The starting design is a 65-residue minibinder whose two helices, joined by an acidic loop, lie against a mostly helical face of its target, a replication factor C C-terminal domain-containing protein from Agaricomycotina.

Target: MRVAAPNRVEMQTVMQHVSKRAGFDLPPEVADKIIDDSAGNLRKAILCLEALKMQPDLTNSSLAIAKPDWESYCHKVADLILSEQTPARVMEVRQKFYELLSHCIPPTVILKTVADRVVEKVDEQIKADVIHWAAIYETRMRIGSKKIYHLEAWVIKVMSIYKHFFYDMDLSGFD

Starting binder: MSSESDIAELIEAAEDELDDALEEYLRAADDDDDDDDDDDDEEEEEIFRKLLKAFSILLNALEKS

Predicted complex (target, then binder):
């Protein structure tokens, strides 16, 4: 018998219970949106609810505000990686990784979240390479003691792959 | 024709150098800190600077200049 993730009704019930104990009303429509964003992950839904509690204005696009700050931060890191491939940008990304780690976000979660965002945005031809190197560095990260190094190495590797792809595309794609 | 081959060789050599620098950096990360001395911090930063230098060399080669 398999232990299943909570269904939507169970998640709605838990979220209403949590919001009631925290002393604020959670409109069912907002709860449904958080559940959809969380893709059935109750822990992620509770984190979104905690972020929402800290921002009590529930009037509109509050669900964008309800996203955990660390996930949005990881997405910003991915955007930085793809916007420019330079040593200076590596240093910016390094600083953002230090900030994420100081908030106790596990390095493997950081890597997966950043890599998933990069994969969404890059050309199909390099998605496999991005995933491949993320898997290699994740494996080494589990063995190694200084996990920030693996994150930085992956960023540099991805930037090199992306930049080389641009170089190849320029050679083959003369207008 | 030979200039395109020369550039491709430069890019390949720069990529090999970057991969070597990446491995050196990751080896520093994989080693346990047996000792609590300050030399480790300075060595790791120098290895990181070497890594960025190798990356910069590759970037220059890929800009076709």
């Amino acid at each position: 018998m398999r232990v299943a993730a909570p269904n939507r009704v169970e998640m709605q019930t838990v979220m209403q219970h949590v919001s009631k104990r925290a002393g604020f009303d959670l409109p069912p429509e907002v709860a449904d949106k958080i559940i959809d964003d969380s893709a059935g992950n109750l822990r992620k839904a509770i984190l979104c609810l905690e972020a929402l509690k800290m921002q009590p204005d529930l009037t509109n696009s509050s669900l964008a505000i309800a996203k955990p700050d660390w996930e949005s931060y990881c997405h910003k890191v991915a955007d930085l990686i793809l916007s420019e491939q330079t040593p200076a940008r590596v240093m910016e990304v390094r600083q953002k990784f230090y900030e994420l780690l100081s908030h106790c976000i596990p390095p493997t979660v950081i890597l997966k979240t950043v890599a998933d965002r990069v994969v969404e945005k890059v050309d199909e031809q390099i998605k496999a390479d991005v995933i491949h190197w993320a898997a290699i560095y994740e494996t080494r990260m589990r063995i190694g003691s200084k996990k920030i190094y693996h994150l930085e190495a992956w960023v540099i590797k991805v930037m090199s792959i992306y930049k080389h792809f641009f170089y190849d595309m320029d050679l083959s794609g003369f207008d | 024709m030979s200039s395109e081959s020369d550039i491709a060789e430069l890019i390949e050599a720069a990529e090999d150098e970057l991969d070597d620098a990446l491995e050196e950096y990751l080896r520093a990360a994989d080693d346990d800190d047996d000792d609590d001395d300050d030399d480790d911090d300075e060595e790791e930063e120098e290895i990181f600077r070497k890594l960025l230098k190798a990356f910069s060399i590759l970037l220059n080669a890929l800009e076709k200049s």

Nothing here is measured: structures and binding effects are all computed predictions. Residues numbered up to 65 below are the binder's, and higher numbers are the target's.

The first helix sets Leu18 and Leu22 against Ile156, with acidic side chains facing Arg140 and Lys157. The second lays Phe48, Leu51, Leu52 and Phe55 across a largely nonpolar patch around Val90 and Ile156. Each variant is built on the best design so far, the reference.

## Positions 15, 58 and 62

Would Glu15Ser, Leu58Asn and Leu62Met make a stronger or a weaker candidate? Weaker, the prediction says. The short Ser15 loses glutamate's hydrogen bond to His164. On the second helix, Asn58 gains one to Ser160, and Met62 keeps leucine's neighbors. The cost cannot be assigned to any one swap.

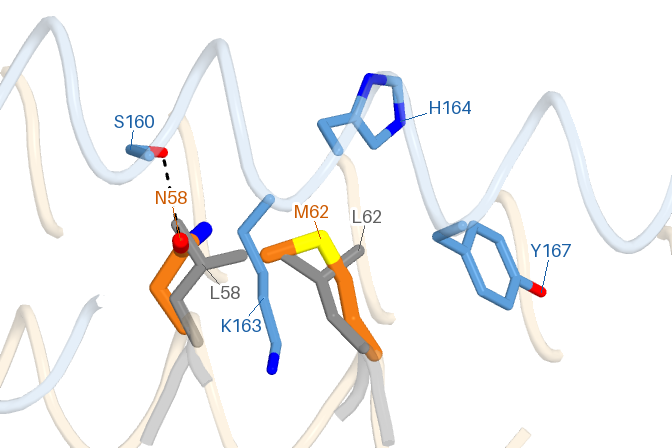
Leu62Met and Leu58Asn near Ser160, Lys163, His164 and Tyr167, with old side chains gray, new ones orange and target residues blue. These views use one predicted model apiece and draw its polar contacts as dashes; the discussion ignores those that don't recur across predictions.

## Positions 7 and 26

Do Ile7Leu and Leu26Lys weaken predicted binding? Yes, they do. Position 7 only grazes Tyr167 either way. Further along the first helix, Lys26 gives up leucine's contacts with Tyr137 and Ala153 and brings a positive charge close to Arg140. Repulsion is a plausible culprit.

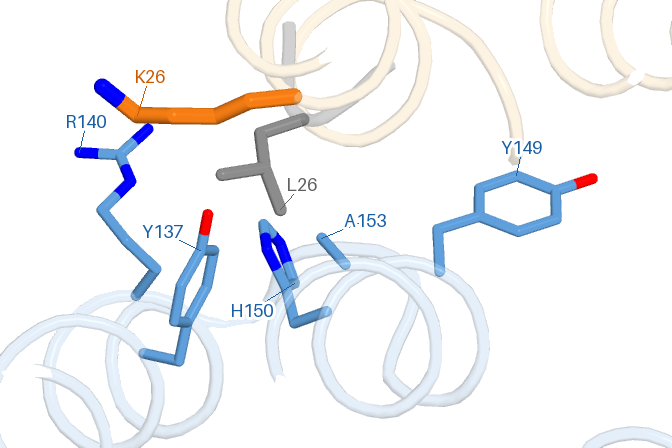
Leu26Lys among Tyr137, Arg140, His150 and Ala153.

## Positions 30 and 64

With Asp30Glu and Lys64Asn, should we expect improvement? Yes, improvement is expected, and this becomes the reference. At the end of the first helix, Glu30 keeps aspartate's salt bridge to Arg140 and hydrogen bond to His150, while its longer chain also rests against Arg140 and Ile143. Asn64 drops faint contacts with Tyr167 and Asp170, so glutamate's reach seems the likelier benefit.

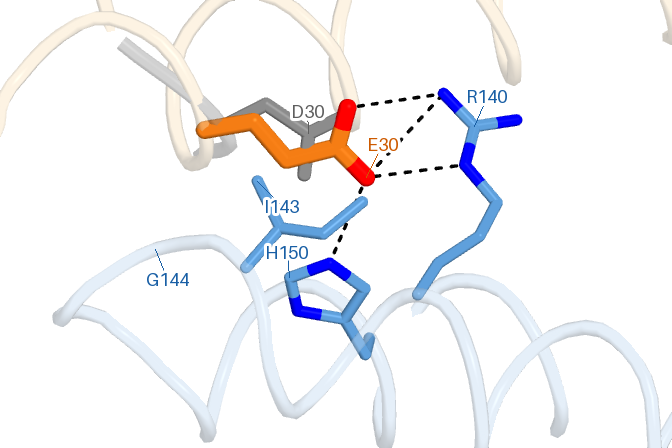
Asp30Glu beside Arg140, Ile143 and His150.

## Positions 26, 37 and 44

Does a variant with Leu26Val, Asp37Thr and Glu44Leu retain, exceed or fall short of the reference's predicted binding? It exceeds it, and all three swaps are carried forward. Val26 stays against Tyr137 and His150 but withdraws from Arg140 and Ala153. Loop position 37 has no lasting target contact either way.

On the second helix, Leu44 trades glutamate's salt bridge to Lys146 and hydrogen bond to Tyr149 for purely nonpolar contact with that tyrosine. Leucine may suit the aromatic ring, though no swap is isolated.

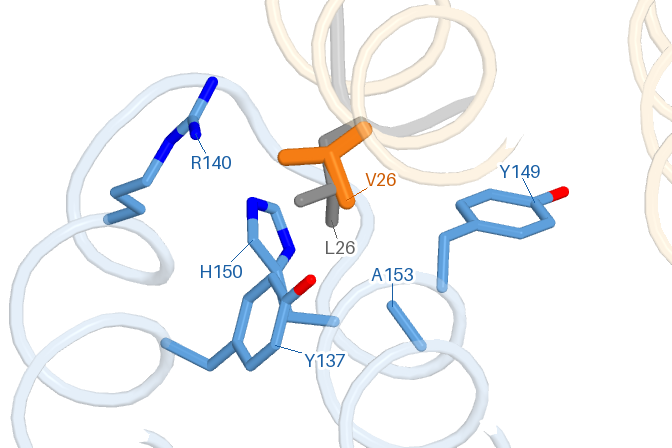
Leu26Val near Tyr137, Arg140, His150 and Ala153.

## Positions 36, 51 and 58

Do Asp36Glu, Leu51His and Leu58Lys gain or lose affinity? They lose a great deal, as modelled. Loop position 36 stays clear of the target. Lys58 hydrogen-bonds to Ser160 and His164, while Glu15 loses its bond to His164. His51 still meets Ile156, but a polar ring may sit poorly where leucine offered a nonpolar surface.

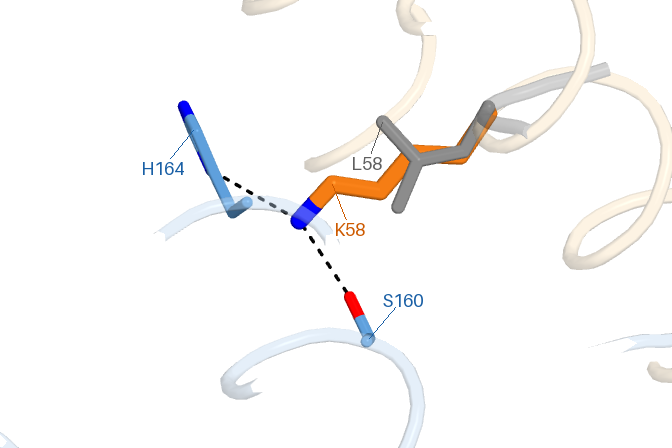
Leu58Lys beside Ser160 and His164.

## Positions 46 and 58

Would Glu46Arg with Leu58Lys be stronger or weaker? Neither; the prediction is about level. Position 46 does not engage the target, and Lys58 again takes over from Glu15 at His164. Since lysine is tolerated here, suspicion for the previous decline shifts toward His51.

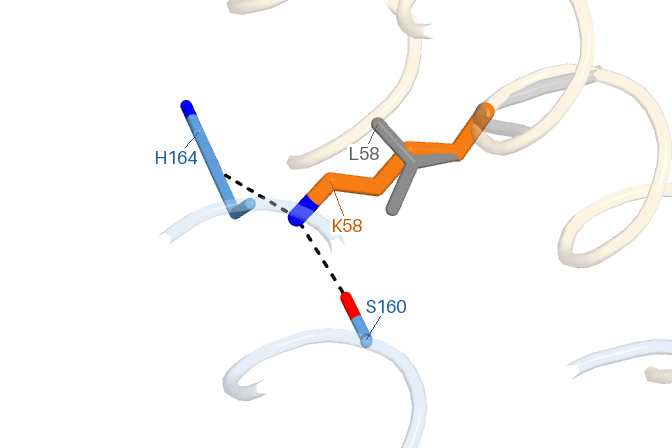
Leu58Lys with Ser160 and His164.

## Positions 4, 7 and 63

Do Glu4Arg, Ile7His and Glu63Asp make a weaker binder? No, predicted binding is essentially unchanged. Near the binder's ends, Arg4 brushes Leu171, His7 leans more fully on Tyr167, and the shorter Asp63 keeps the salt bridge to Lys163. This edge seems accommodating.

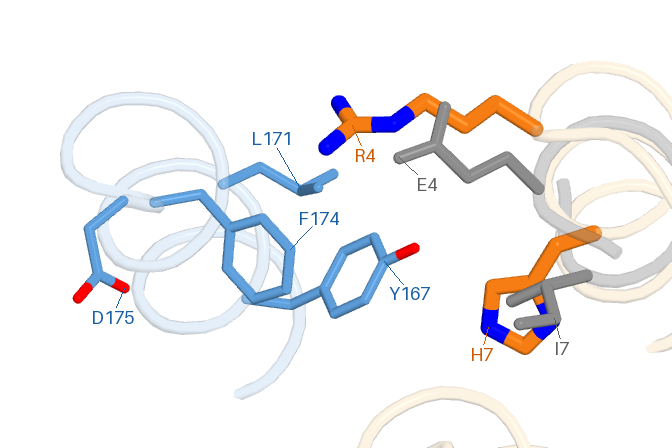
Glu4Arg and Ile7His near Tyr167, Leu171 and Asp175.

## Positions 44 and 51

If we introduce Leu44Asn and Leu51Phe, should the binder improve? No, expect a large decline. Asn44 stays against Tyr149 and adds a hydrogen bond to it. Phe51 still touches Ile156, while Phe55 loses Ser160. Phenylalanine is nonpolar, so if position 51 is responsible, shape probably matters as well as polarity.

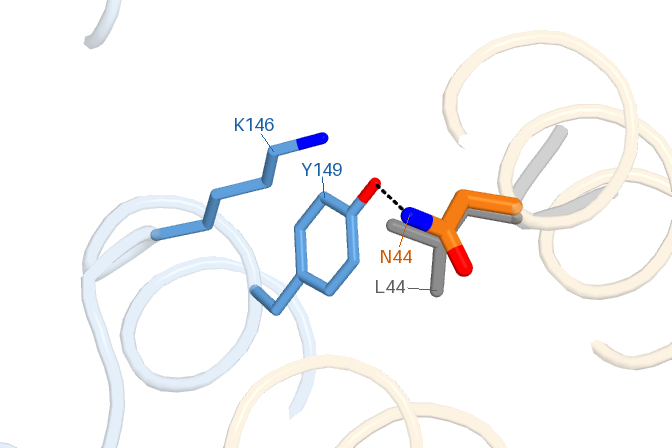
Leu44Asn beside Lys146 and Tyr149.

## Positions 4, 52 and 63

Do Glu4Arg, Leu52Met and Glu63Asp retain, exceed or fall short of the reference's binding? They are predicted to retain it. Arg4 meets Leu171, and Asp63 still pairs with Lys163. The flexible Met52 keeps Pro87 and Val90 and reaches Ile156, but Phe48 and Phe55 shed contacts, perhaps offsetting that gain.

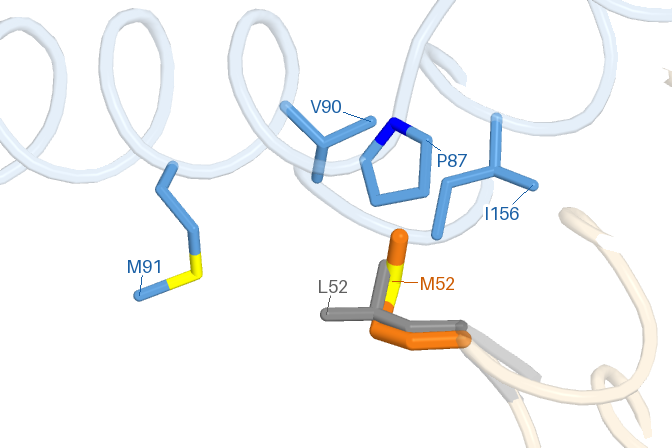
Leu52Met among Pro87, Val90, Met91 and Ile156.

## Positions 4, 11 and 61

Is affinity gained or lost with Glu4Arg, Ile11Val and Ala61Leu? Neither; computed affinity is conserved. The smaller Val11 still reaches Tyr167, and position 61 remains off the interface. Arg4 now forms a salt bridge with Asp175, yet the variant is no better for it.

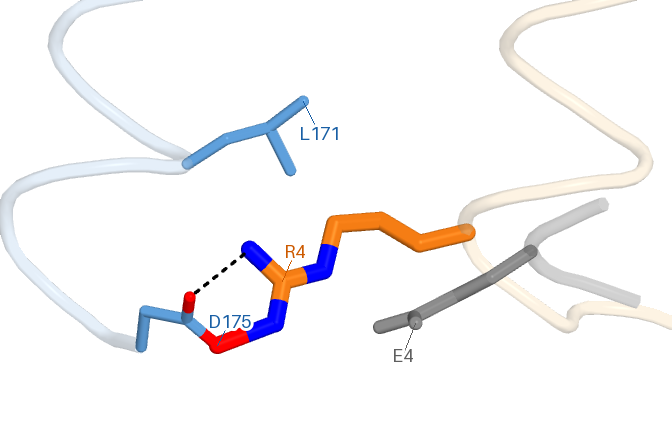
Glu4Arg with Leu171 and Asp175.

## Positions 4 and 36

Would Glu4Arg with Asp36Glu be a stronger or a weaker candidate? It looks equivalent in the model. Arg4 merely skims Leu171, so its salt bridge is not dependable. Glu36 again finds no partner, and its apparent harmlessness further implicates His51 in the earlier decline.

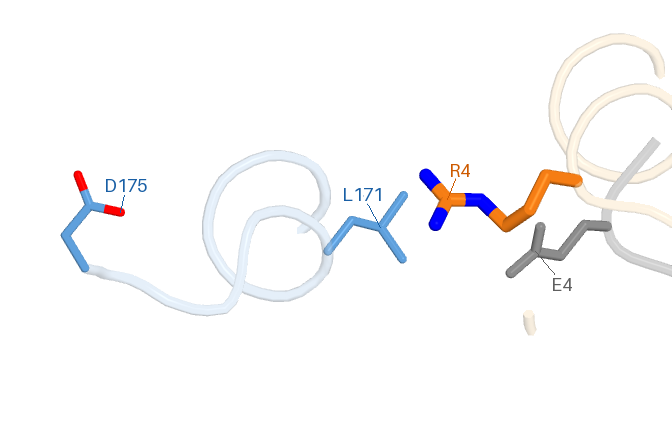
Glu4Arg near Leu171 and Asp175.

## Positions 8, 58 and 59

Do Ala8Arg, Leu58Lys and Leu59Met weaken binding? No, the prediction hardly moves. Arg8 contacts nothing steadily, and Met59 adds Ser160 to leucine's partners, Gln85 and Lys163. Lys58 repeats its hydrogen bonds as Glu15 releases His164, which looks like an even exchange.

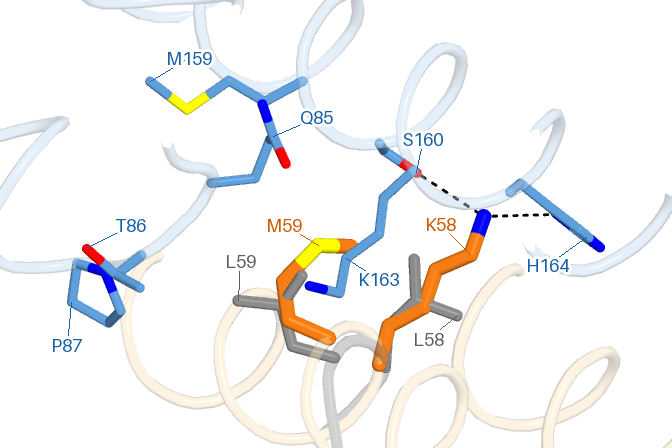
Leu59Met and Leu58Lys near Gln85, Ser160, Lys163 and His164.

## Positions 30 and 48

Should we expect improvement from Glu30Val and Phe48Asp? No, a decline is expected. Val30 cannot make glutamate's salt bridge to Arg140 or hydrogen bond to His150. Asp48 abandons phenylalanine's packing against Val90 and Met91 and pairs with Arg94, which Glu45 relinquishes. Either swap could account for the loss.

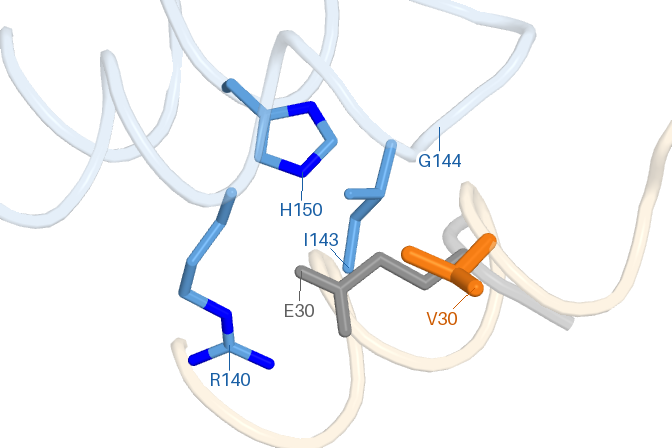
Glu30Val near Arg140, Ile143, Gly144 and His150.

## Positions 36 and 44

Do Asp36Tyr and Leu44Met retain, exceed or fall short of the reference's predicted binding? They retain it. Tyr36 reaches from the loop to hydrogen-bond with Lys146, while Asp32 loses its salt bridge to that lysine. Met44 covers Tyr149 as leucine does, consistent with a nonpolar role.

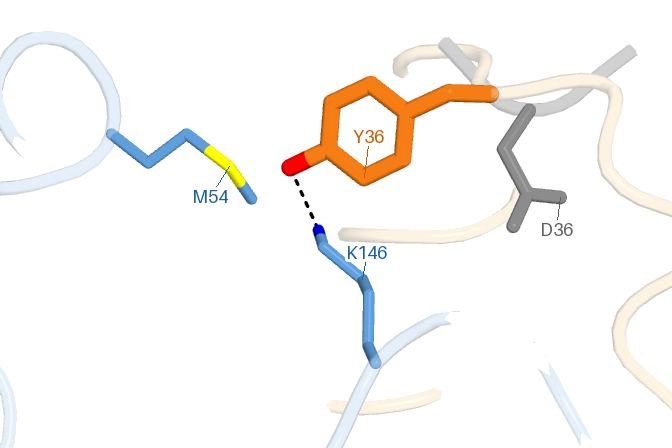
Asp36Tyr beside Lys146.

## Positions 4 and 48

Do Glu4Asn and Phe48Met gain or lose affinity? Neither, by prediction. Position 4 stays off the target. Met48 touches Val90, Met91 and Arg94 more lightly than phenylalanine, but also skims Glu152 and Ile156. A long nonpolar chain can apparently stand in for the ring.

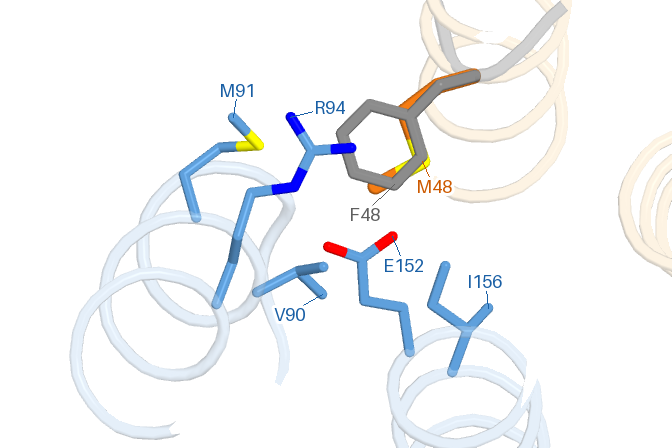
Phe48Met among Val90, Met91, Arg94, Glu152 and Ile156.

## Positions 48, 51 and 58

Would Phe48Ile, Leu51Gln and Leu58Phe make a stronger or a weaker candidate? Much weaker, the model suggests. Ile48 loses Val90 and Met91 and scarcely reaches Arg94, while Gln51 puts a polar amide against Ile156. Phe58 settles against Ser160 and His164, but seemingly cannot make up for the thinner nonpolar center.

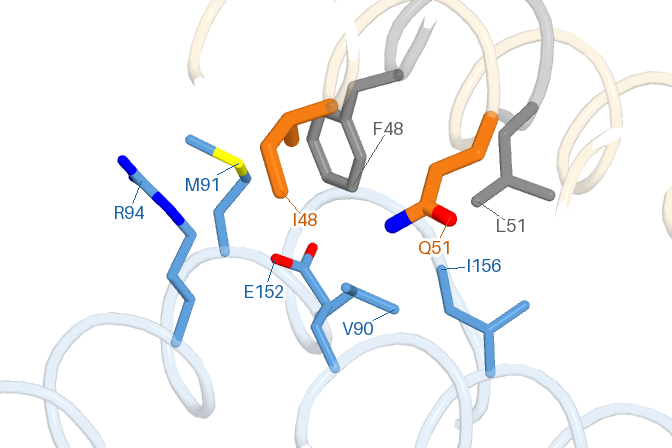
Phe48Ile and Leu51Gln near Val90, Met91, Arg94 and Ile156.

## Positions 22 and 41

Do Leu22Ile and Asp41Phe weaken the binder? No, expected binding stays about the same. Ile22 preserves leucine's contacts with Ala153, Ile156 and Lys157. Early in the second helix, Phe41 grazes Tyr149, and the salt bridges from Asp41 and Asp32 to Lys146 disappear, suggesting that they are dispensable.

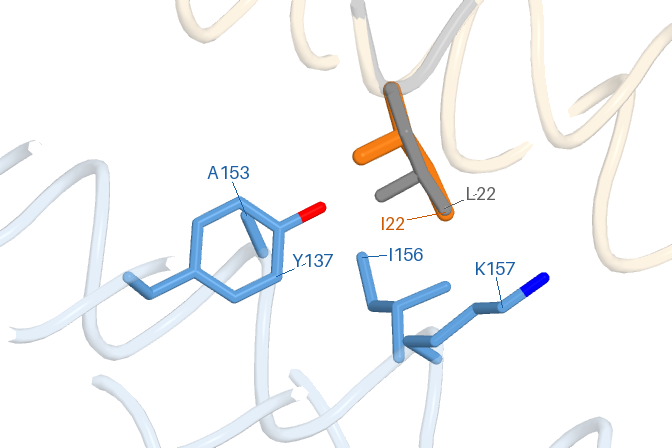
Leu22Ile beside Ala153, Ile156 and Lys157.

## What this target asks of a binder

The best design overall carries Leu26Val, Asp30Glu, Asp37Thr, Glu44Leu and Lys64Asn. It is predicted to bind better than the start, with a confidently modelled interface.

Final binder: MSSESDIAELIEAAEDELDDALEEYVRAAEDDDDDDTDDDDEELEEIFRKLLKAFSILLNALENS

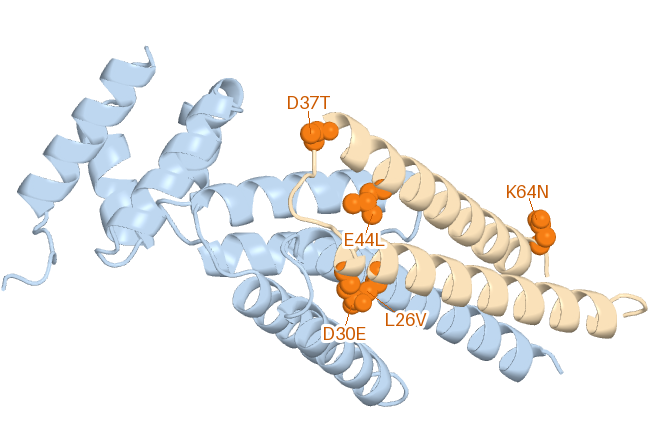
The whole final complex, with the target pale blue, the binder pale orange and side chains that differ from the start as orange spheres.

The predictions favor a nonpolar center, with Leu18, Leu22, Phe48, Leu51, Leu52 and Phe55 covering the surface around Val90 and Ile156. Leu51 looks the most demanding: every variant replacing it fares far worse, although each includes other swaps. Isoleucine is tolerated at 22 and methionine at 48 or 52, whereas variants with aspartate or isoleucine at 48 decline. Leu18 and Phe55 are never varied, so their importance is inferred from contacts.

Around that center, the predictions favor glutamate at 30 to reach Arg140 and His150, a small nonpolar residue at 26, and leucine or methionine at 44 against Tyr149. They argue against lysine at 26, close to Arg140, and against trading central packing for polar contacts. Extra hydrogen bonds and salt bridges from positions 4, 36 and 58 bring no predicted gain.